The surface this binder covers on its target, an imm11 family protein from Bacillaceae, is made mostly of strands and loops, with hydrophobic side chains lying among charged ones. The binder is a 90-residue minibinder that lays its first strand and fourth helix against this surface. All structures here are computed, and every change in binding is a prediction, not a measurement.

Target sequence: MKSEKRLENNEYFIANVLGVIDALNLENSNYSVMDLDGEKIYSVRKYAVSTNKIKYKNVFKLKGDEIPLFVSERFKQLVEESGITGCEFIKIINV

Starting binder sequence: NNNDADGKKGGVYRVRITDPKILAVMRKALDYFEANADKLSKKEKRAAVKKYVADLRAAGASPAAAQIHKDAFEERGLNYLIVYNKKLLQ

In silico complex, binder last:
């Protein structure tokens, strides 16, 4: 069992254990496309995700725009109940 | 079929950072990078990003959270990191 400080070291936000999911729903998102070295990078202003592609996922990232972190309603509630501060949760469109 | 935590149509959320120490580090770095990206050598960019990551850690970011910023720079370059920081600061 590791140190009791693991929770404070962001067990809830460790990106290295997160799945990258091809769930960005471009049809319902507001975005711009940037071409960096032949790769499409989406600059998303208003996120929509396809619900069927994220089923059972509590924490994930989106293919094509992999820096933002997304969480389920249940994960949001668990973080809020734990007393963790320093972040807030912005509801997005799920279709 | 899709059950995001349950059958009650739970929402999906993007996490936004609100810690003022971390936000201050991010804002200062963004201002510097935007003003200087075209003037910095590759070596200077690496040094500036290394400092930025260290400042994030000093402000309370976890090793994993801070590493995400370094990885973005290493894989996609400074201009991408600038765009990313703007997104996080919205």
């Amino acid at each position: 069992m590791k140190s009791e400080k693991r929770l404070e070291n962001n067990e809830y936000f460790i990106a290295n254990v997160l799945g990258v999911i091809d769930a960005l729903n471009l049809e319902n998102s507001n975005y711009s496309v940037m071409d960096l070295d032949g790769e499409k990078i989406y600059s998303v202003r208003k996120y929509a995700v396809s619900t069927n592609k994220i089923k059972y996922k509590n924490v994930f990232k989106l293919k094509g725009d992999e820096i933002p972190l997304f969480v389920s309603e249940r994960f949001k509630q668990l973080v809020e109940e734990s007393g963790i501060t320093g972040c807030e949760f912005i509801k997005i469109i799920n279709v | 079929n899709n059950n995001d935590a349950d059958g009650k149509k739970g929402g999906v959320y993007r996490v936004r950072i609100t810690d003022p120490k971390i936000l201050a580090v991010m804002r200062k770095a963004l201002d510097y990078f935007e003003a200087n990206a075209d003037k910095l050598s590759k070596k200077e960019k690496r040094a500036a990003v290394k400092k930025y990551v260290a400042d994030l850690r000093a402000a309370g970011a976890s090793p994993a959270a801070a590493q995400i910023h370094k990885d973005a720079f290493e894989e996609r370059g400074l201009n991408y990191l600038i765009v990313y920081n703007k997104k996080l600061l919205q």

Problem: Binder Arg76, in a loop, forms a salt bridge with target Glu39. What follows from changing Arg76 to Leu?

Solution: Predicted binding is reduced, and the starting design remains the running best. Leucine cannot pair with a carboxylate and finds no steady partner. The binder shifts, its Tyr80 leaves target Leu36, and its Lys87 loses a salt bridge to target Asp65, suggesting that the arginine helps position the fourth helix.

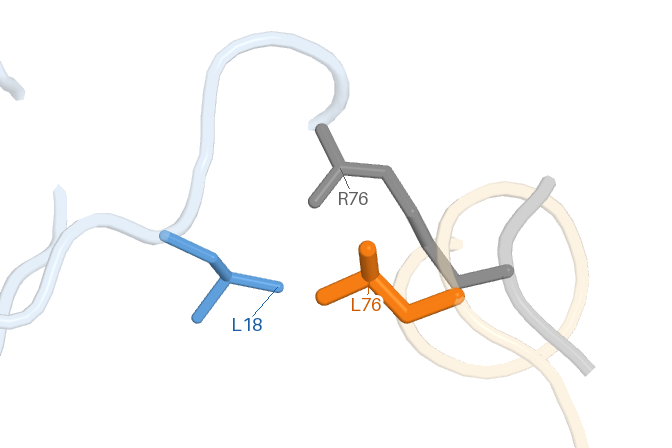
Arg76 to Leu near target Leu18, with the old binder laid onto the new pose; in close-ups the old side chain is gray, the new one orange and target residues blue. Here and below, any dashes link polar atoms that lie close in one sampled model; a bond that most other predictions lack is treated as absent in the text.

Problem: Val15, in the binder's first strand, packs against target Leu69, Val71, Cys87 and Phe89, while Tyr80, in the fourth helix, rests on target Leu36 and Ile67. How does a variant combining Val15 to Ile with Tyr80 to Leu fare?

Solution: The pair reduces predicted binding and is dropped. In a shifted pose, Ile15 keeps the backbone hydrogen bond to target Leu69 but packs only on Phe89, and Leu80 has no lasting contact. Isoleucine may be too bulky and leucine too short, though their effects cannot be separated.

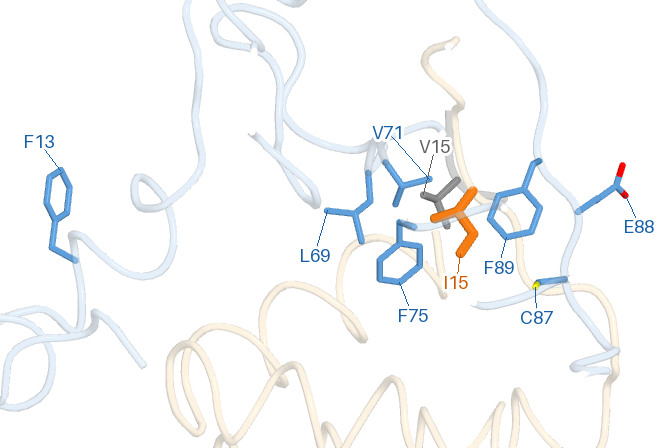
Val15 to Ile, with target Phe13, Leu69, Val71, Phe75, Cys87, Glu88 and Phe89.

Problem: Arg46, in the binder's second helix, has no steady contact with the target. Does Arg46 to Lys make a difference?

Solution: Predicted binding is improved, and Lys46 enters the running best. The lysine keeps the positive charge and also stays clear of the target, so the contacts do not explain the gain.

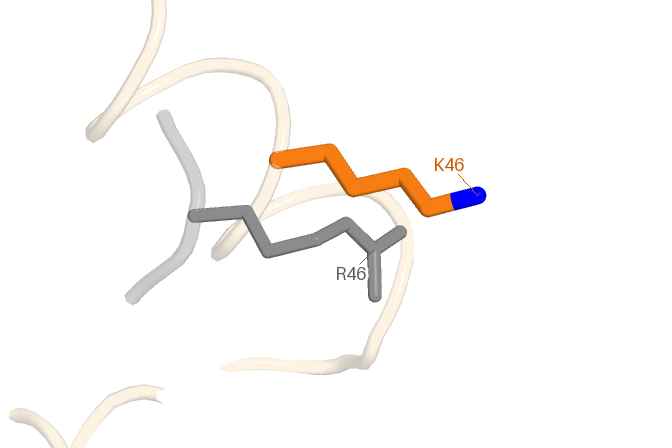
Arg46 to Lys, with no target residue close enough to draw.

Problem: Binder Ser62, in a loop, has no regular target partner, and Asn79, in the fourth helix, only grazes target Leu36 and Asp37. What comes of Ser62 to Tyr together with Asn79 to Lys?

Solution: With both in place, predicted binding is reduced, so neither is kept. Yet Tyr62 packs on target Glu11, and Lys79 forms a salt bridge with target Asp37. These contacts leave the decline unexplained and show that added interactions need not mean a better design.

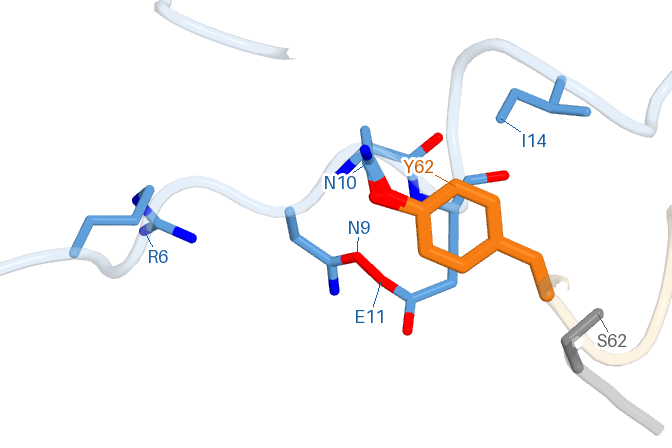
Ser62 to Tyr, with target Arg6, Asn9, Asn10, Glu11 and Ile14.

Problem: Ile68, in the binder's third helix, makes no lasting contact with the target. What is the effect of Ile68 to Ala?

Solution: This variant improves predicted binding, and Ala68 joins Lys46 in the running best. The alanine gains no target contact. It favors helices and might help the binder's own fold, but the interface offers no explanation.

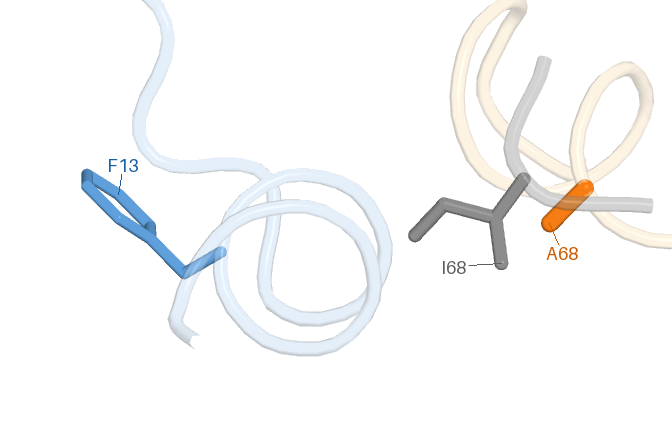
Ile68 to Ala, with target Phe13.

Problem: In the running best, Leu88 of the fourth helix packs on target Ile67. How does the design respond to Leu88 to Tyr?

Solution: Predicted binding is greatly reduced, and leucine stays. The tyrosine merely brushes target Ile67, Pro68 and Leu69, the pose moves, and binder Arg16 stops packing on target Glu88. A long, rigid ring with a polar tip probably fits poorly where the aliphatic leucine sat.

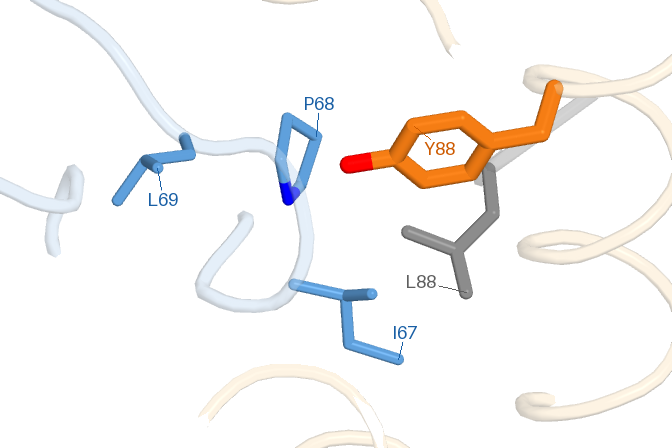
Leu88 to Tyr, with target Ile67, Pro68 and Leu69.

Problem: Binder Tyr80 lies against target Leu36 and Ile67. What happens with Tyr80 to Lys?

Solution: The substitution sharply reduces predicted binding and is discarded. Lys80 holds no steady contact, just as Leu80 held none. The broad aromatic ring seems to bridge these hydrophobic target side chains in a way that neither a flexible, charged chain nor a shorter aliphatic one reproduces.

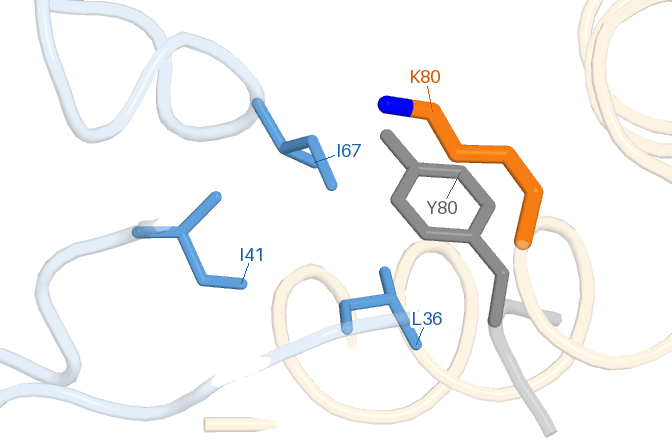
Tyr80 to Lys, with target Leu36, Ile41 and Ile67.

Problem: Val12, in the binder's first strand, packs among target Val49, Ile54, Phe60, Ile92 and Asn94, and its backbone hydrogen bonds to that of Ile92. Where does Val12 to Ile lead?

Solution: Predicted binding is essentially unchanged, and the running best keeps valine. Although the pose shifts, isoleucine retains the same partners and backbone bond. This largely hydrophobic pocket apparently accepts an extra methyl group without rewarding it.

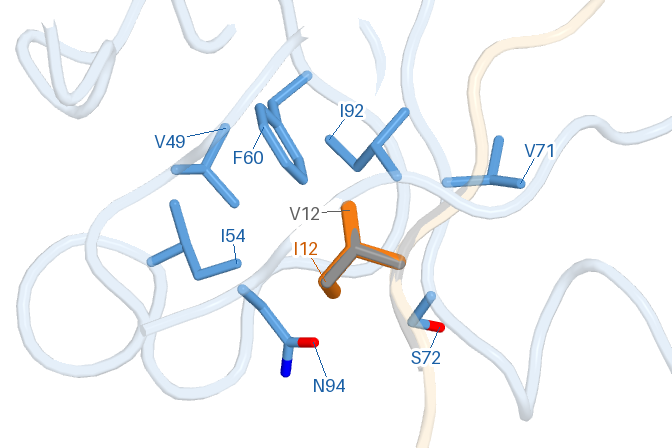
Val12 to Ile, with target Val49, Ile54, Phe60, Val71, Ser72, Ile92 and Asn94.

Problem: Binder Lys8, in a loop, lightly touches target Glu73 and Gln77, and binder Leu88 sits on target Ile67. What results from pairing Lys8 to Gln with Leu88 to Tyr?

Solution: Predicted binding is again much reduced, and the pair is set aside. Gln8 just reaches target Ile54, and Tyr88 skims target Pro68. As the binder moves, its Glu75 nears the like-charged target Glu66, while its Arg16 and Lys87 lose packing on target Glu88 and Ile67, respectively. Tyr88 alone caused a large drop, so it could account for this one.

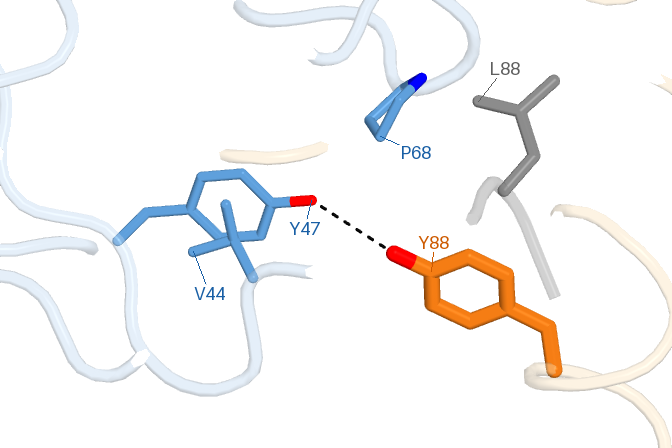
Leu88 to Tyr, with target Val44, Tyr47 and Pro68, the old binder laid onto the new pose.

Problem: Binder Arg76 pairs with the negative charge of target Glu39. How does Arg76 to Asn compare with the running best?

Solution: It reduces predicted binding and is not adopted. Asparagine is polar but short and neutral, and it makes no stable contact. The pose shifts, binder Tyr80 again leaves target Leu36, and binder Lys87 loses its hydrogen bond to the backbone of target Tyr42. Polarity alone appears insufficient here.

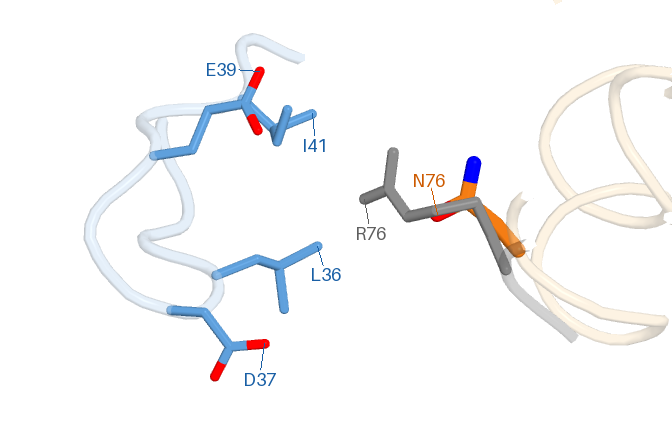
Arg76 to Asn, with target Leu36, Asp37, Glu39 and Ile41.

Problem: Binder Gln90, at the end of the chain, grazes target Val44, while binder Arg76 bridges to target Glu39. What do Arg76 to Leu and Gln90 to Asp do together?

Solution: Predicted binding is heavily reduced, and both are left behind. Leu76 lands on target Leu78 in an altered pose, and Asp90 has no steady partner. Binder Tyr80 and Lys87 lose their respective contacts with target Leu36 and Tyr42. The missing salt bridge probably contributes, but Asp90 is never tested alone, so its share is uncertain.

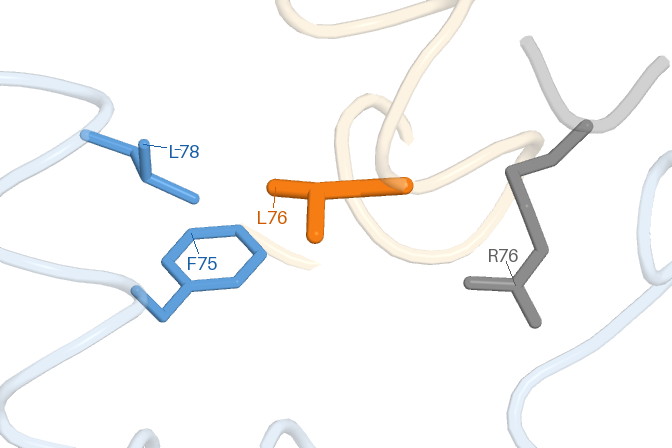
Arg76 to Leu, with target Phe75 and Leu78, the old binder laid onto the new pose.

Problem: Tyr13, in the binder's first strand, hydrogen bonds to target Glu73 and packs against it and target Lys76, Phe89, Ile90 and Lys91. Binder Thr18, in the following loop, hydrogen bonds to the backbone of target Gly86 and Cys87. How does Tyr13 to Gly with Thr18 to Val turn out?

Solution: The variant shows reduced predicted binding and goes no further. Gly13 keeps only a backbone bond to target Val71. Val18 retains a backbone bond and packing but lacks threonine's hydroxyl bonds. The pose shifts, and binder Val12 parts from target Ile92. Losing either the ring or the hydroxyl could loosen the strand.

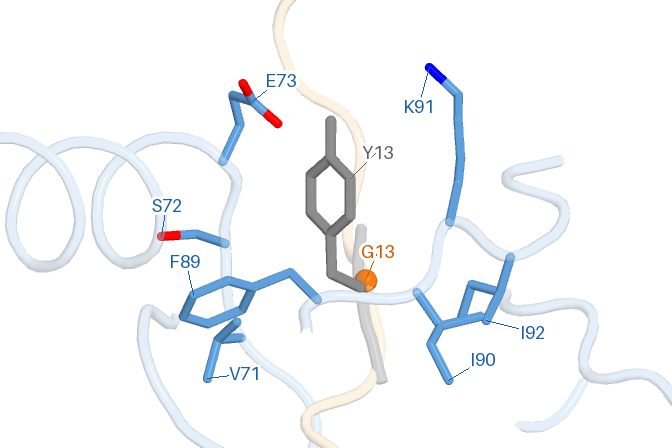
Tyr13 to Gly, with target Val71, Ser72, Glu73, Phe89, Ile90, Lys91 and Ile92.

Problem: Binder Val12 occupies the pocket lined by target Val49, Ile54, Phe60, Ile92 and Asn94. What does Val12 to Met bring?

Solution: It leaves predicted binding about unchanged, so valine remains. Methionine keeps target Ile54, Phe60 and Ile92 and trades Val49 and Asn94 for Ser72, while binder Gly11 loses a hydrogen bond to target Glu73. As with isoleucine, hydrophobic character seems to matter more than exact shape.

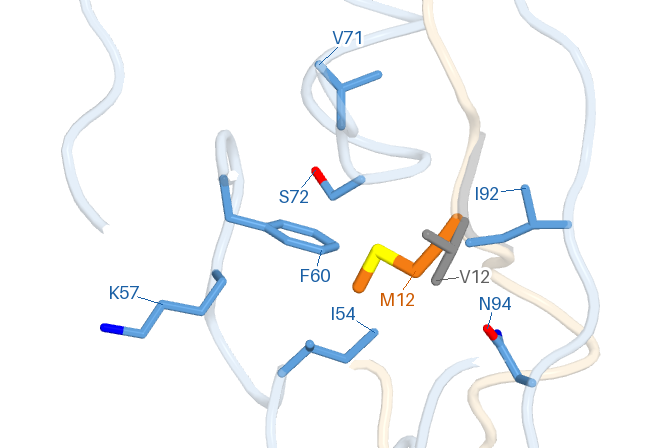
Val12 to Met, with target Ile54, Lys57, Phe60, Val71, Ser72, Ile92 and Asn94.

Problem: Binder Arg76 supplies the positive half of the salt bridge with target Glu39. What is the outcome of Arg76 to Glu?

Solution: Predicted binding is reduced, and arginine is retained. Glu76 finds no partner, the pose shifts, and binder Tyr80 once more leaves target Leu36. Repulsion from target Asp37 and Glu39 is plausible, but neutral replacements also fall short, making the lost salt bridge the likelier common cause.

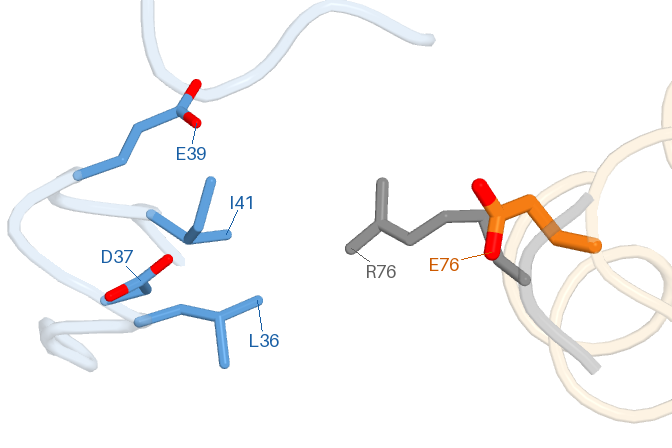
Arg76 to Glu, with target Leu36, Asp37, Glu39 and Ile41.

Problem: Gly60, in a binder loop, makes no steady target contact. What follows from Gly60 to His?

Solution: The change greatly reduces predicted binding and is not carried forward. Histidine gains no partner, the pose moves, and binder Lys87 loses its bond to the backbone of target Tyr42. Contacts at position 60 do not explain this; the loop may need a backbone shape that glycine adopts most easily.

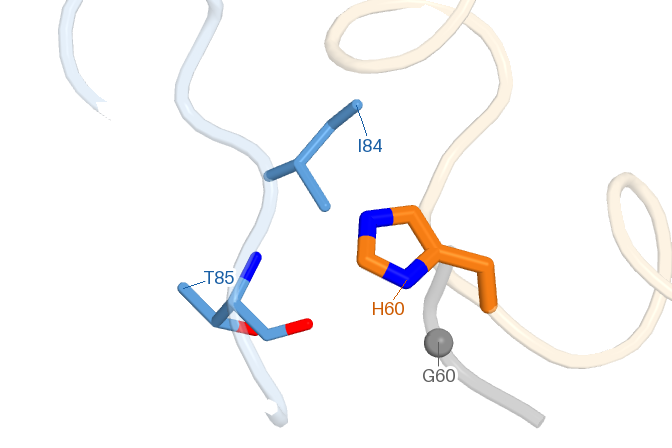
Gly60 to His, with target Ile84 and Thr85, the old binder laid onto the new pose.

Problem: Neither Phe73, in the binder's third helix, nor Asn85, in its fourth, holds a lasting contact with the target. How do Phe73 to Leu and Asn85 to Leu perform together?

Solution: Predicted binding is improved, and both leucines enter the running best. Neither engages the target, but the pose adjusts: binder Asp19 now packs on target Gly86 and binder Lys87 on target Pro68, while binder Arg14 leaves target Tyr47. Better helix formation or internal packing may be responsible, though neither substitution can be credited individually.

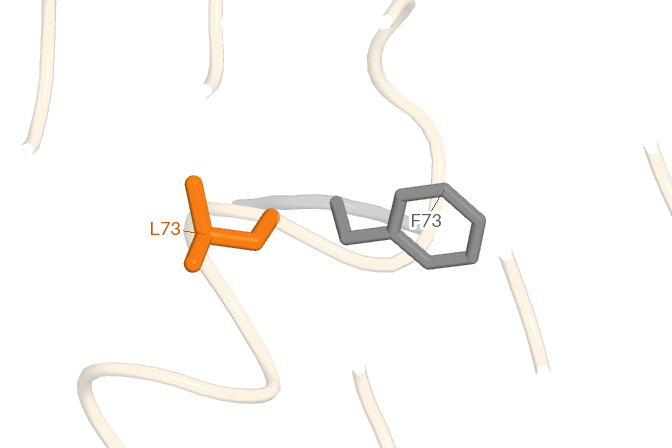
Phe73 to Leu, with the old binder laid onto the new pose and no target residue near enough to draw.

Problem: In the binder's fourth helix, Val83 packs on target Met34 and Leu36, and Tyr84 on target Ile67. What is the effect of Val83 to Met with Tyr84 to Leu?

Solution: Together they strongly reduce predicted binding, and the running best stands. Met83 keeps target Met34 but loses Leu36, Leu84 still meets target Ile67, and binder Arg14 regains target Tyr47. Side-chain shape may matter on this helix face, but such modest contact changes do not fully explain the large drop or show which substitution causes it.

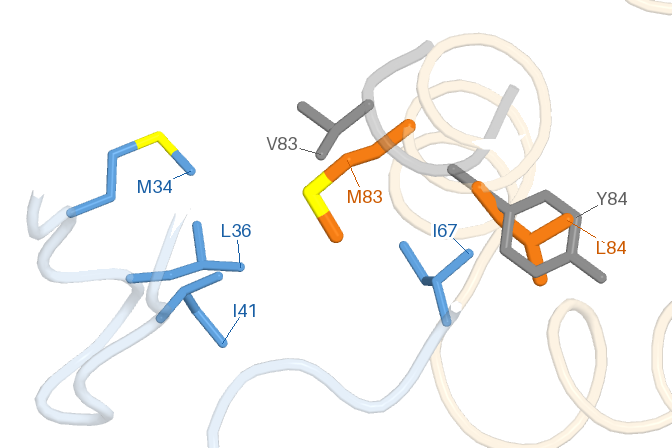
Val83 to Met and Tyr84 to Leu, with target Met34, Leu36, Ile41 and Ile67.

The best design overall carries Arg46 to Lys, Ile68 to Ala, Phe73 to Leu and Asn85 to Leu. Its predicted binding is greatly improved over the start, and its interface is modelled with confidence.

Final binder sequence: NNNDADGKKGGVYRVRITDPKILAVMRKALDYFEANADKLSKKEKKAAVKKYVADLRAAGASPAAAQAHKDALEERGLNYLIVYLKKLLQ

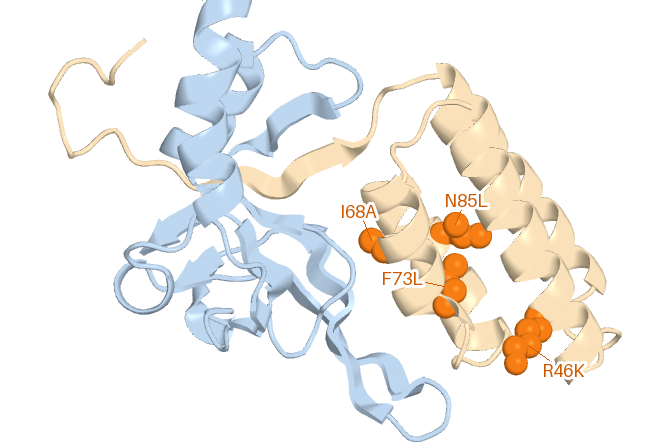
The whole final complex, with the target pale blue, the binder pale orange and side chains that differ from the start as orange spheres.

For this target, the predictions favor a binder strand and adjoining loops, from Gly11 to Asp19, that pair backbone to backbone with the target. Binder position 12 suits a hydrophobic side chain, with valine, isoleucine and methionine performing alike. Tyr13, Val15 and Thr18 are best retained, although each was changed only in a pair, and Arg16 supplies a salt bridge to target Glu88.

On the helical side, the predictions favor arginine at binder position 76 facing target Glu39, and a hydrophobic face of Tyr80, Val83, Tyr84 and Leu88 over target Met34, Leu36 and Ile67, with binder Lys87 reaching target Asp65. They argue against neutral or acidic replacements at 76, lysine at 80, tyrosine at 88, histidine at 60, and methionine at 83 combined with leucine at 84. Every predicted gain comes from positions without steady target contact, which favors preserving the contact residues while cautiously adjusting the helices that support them.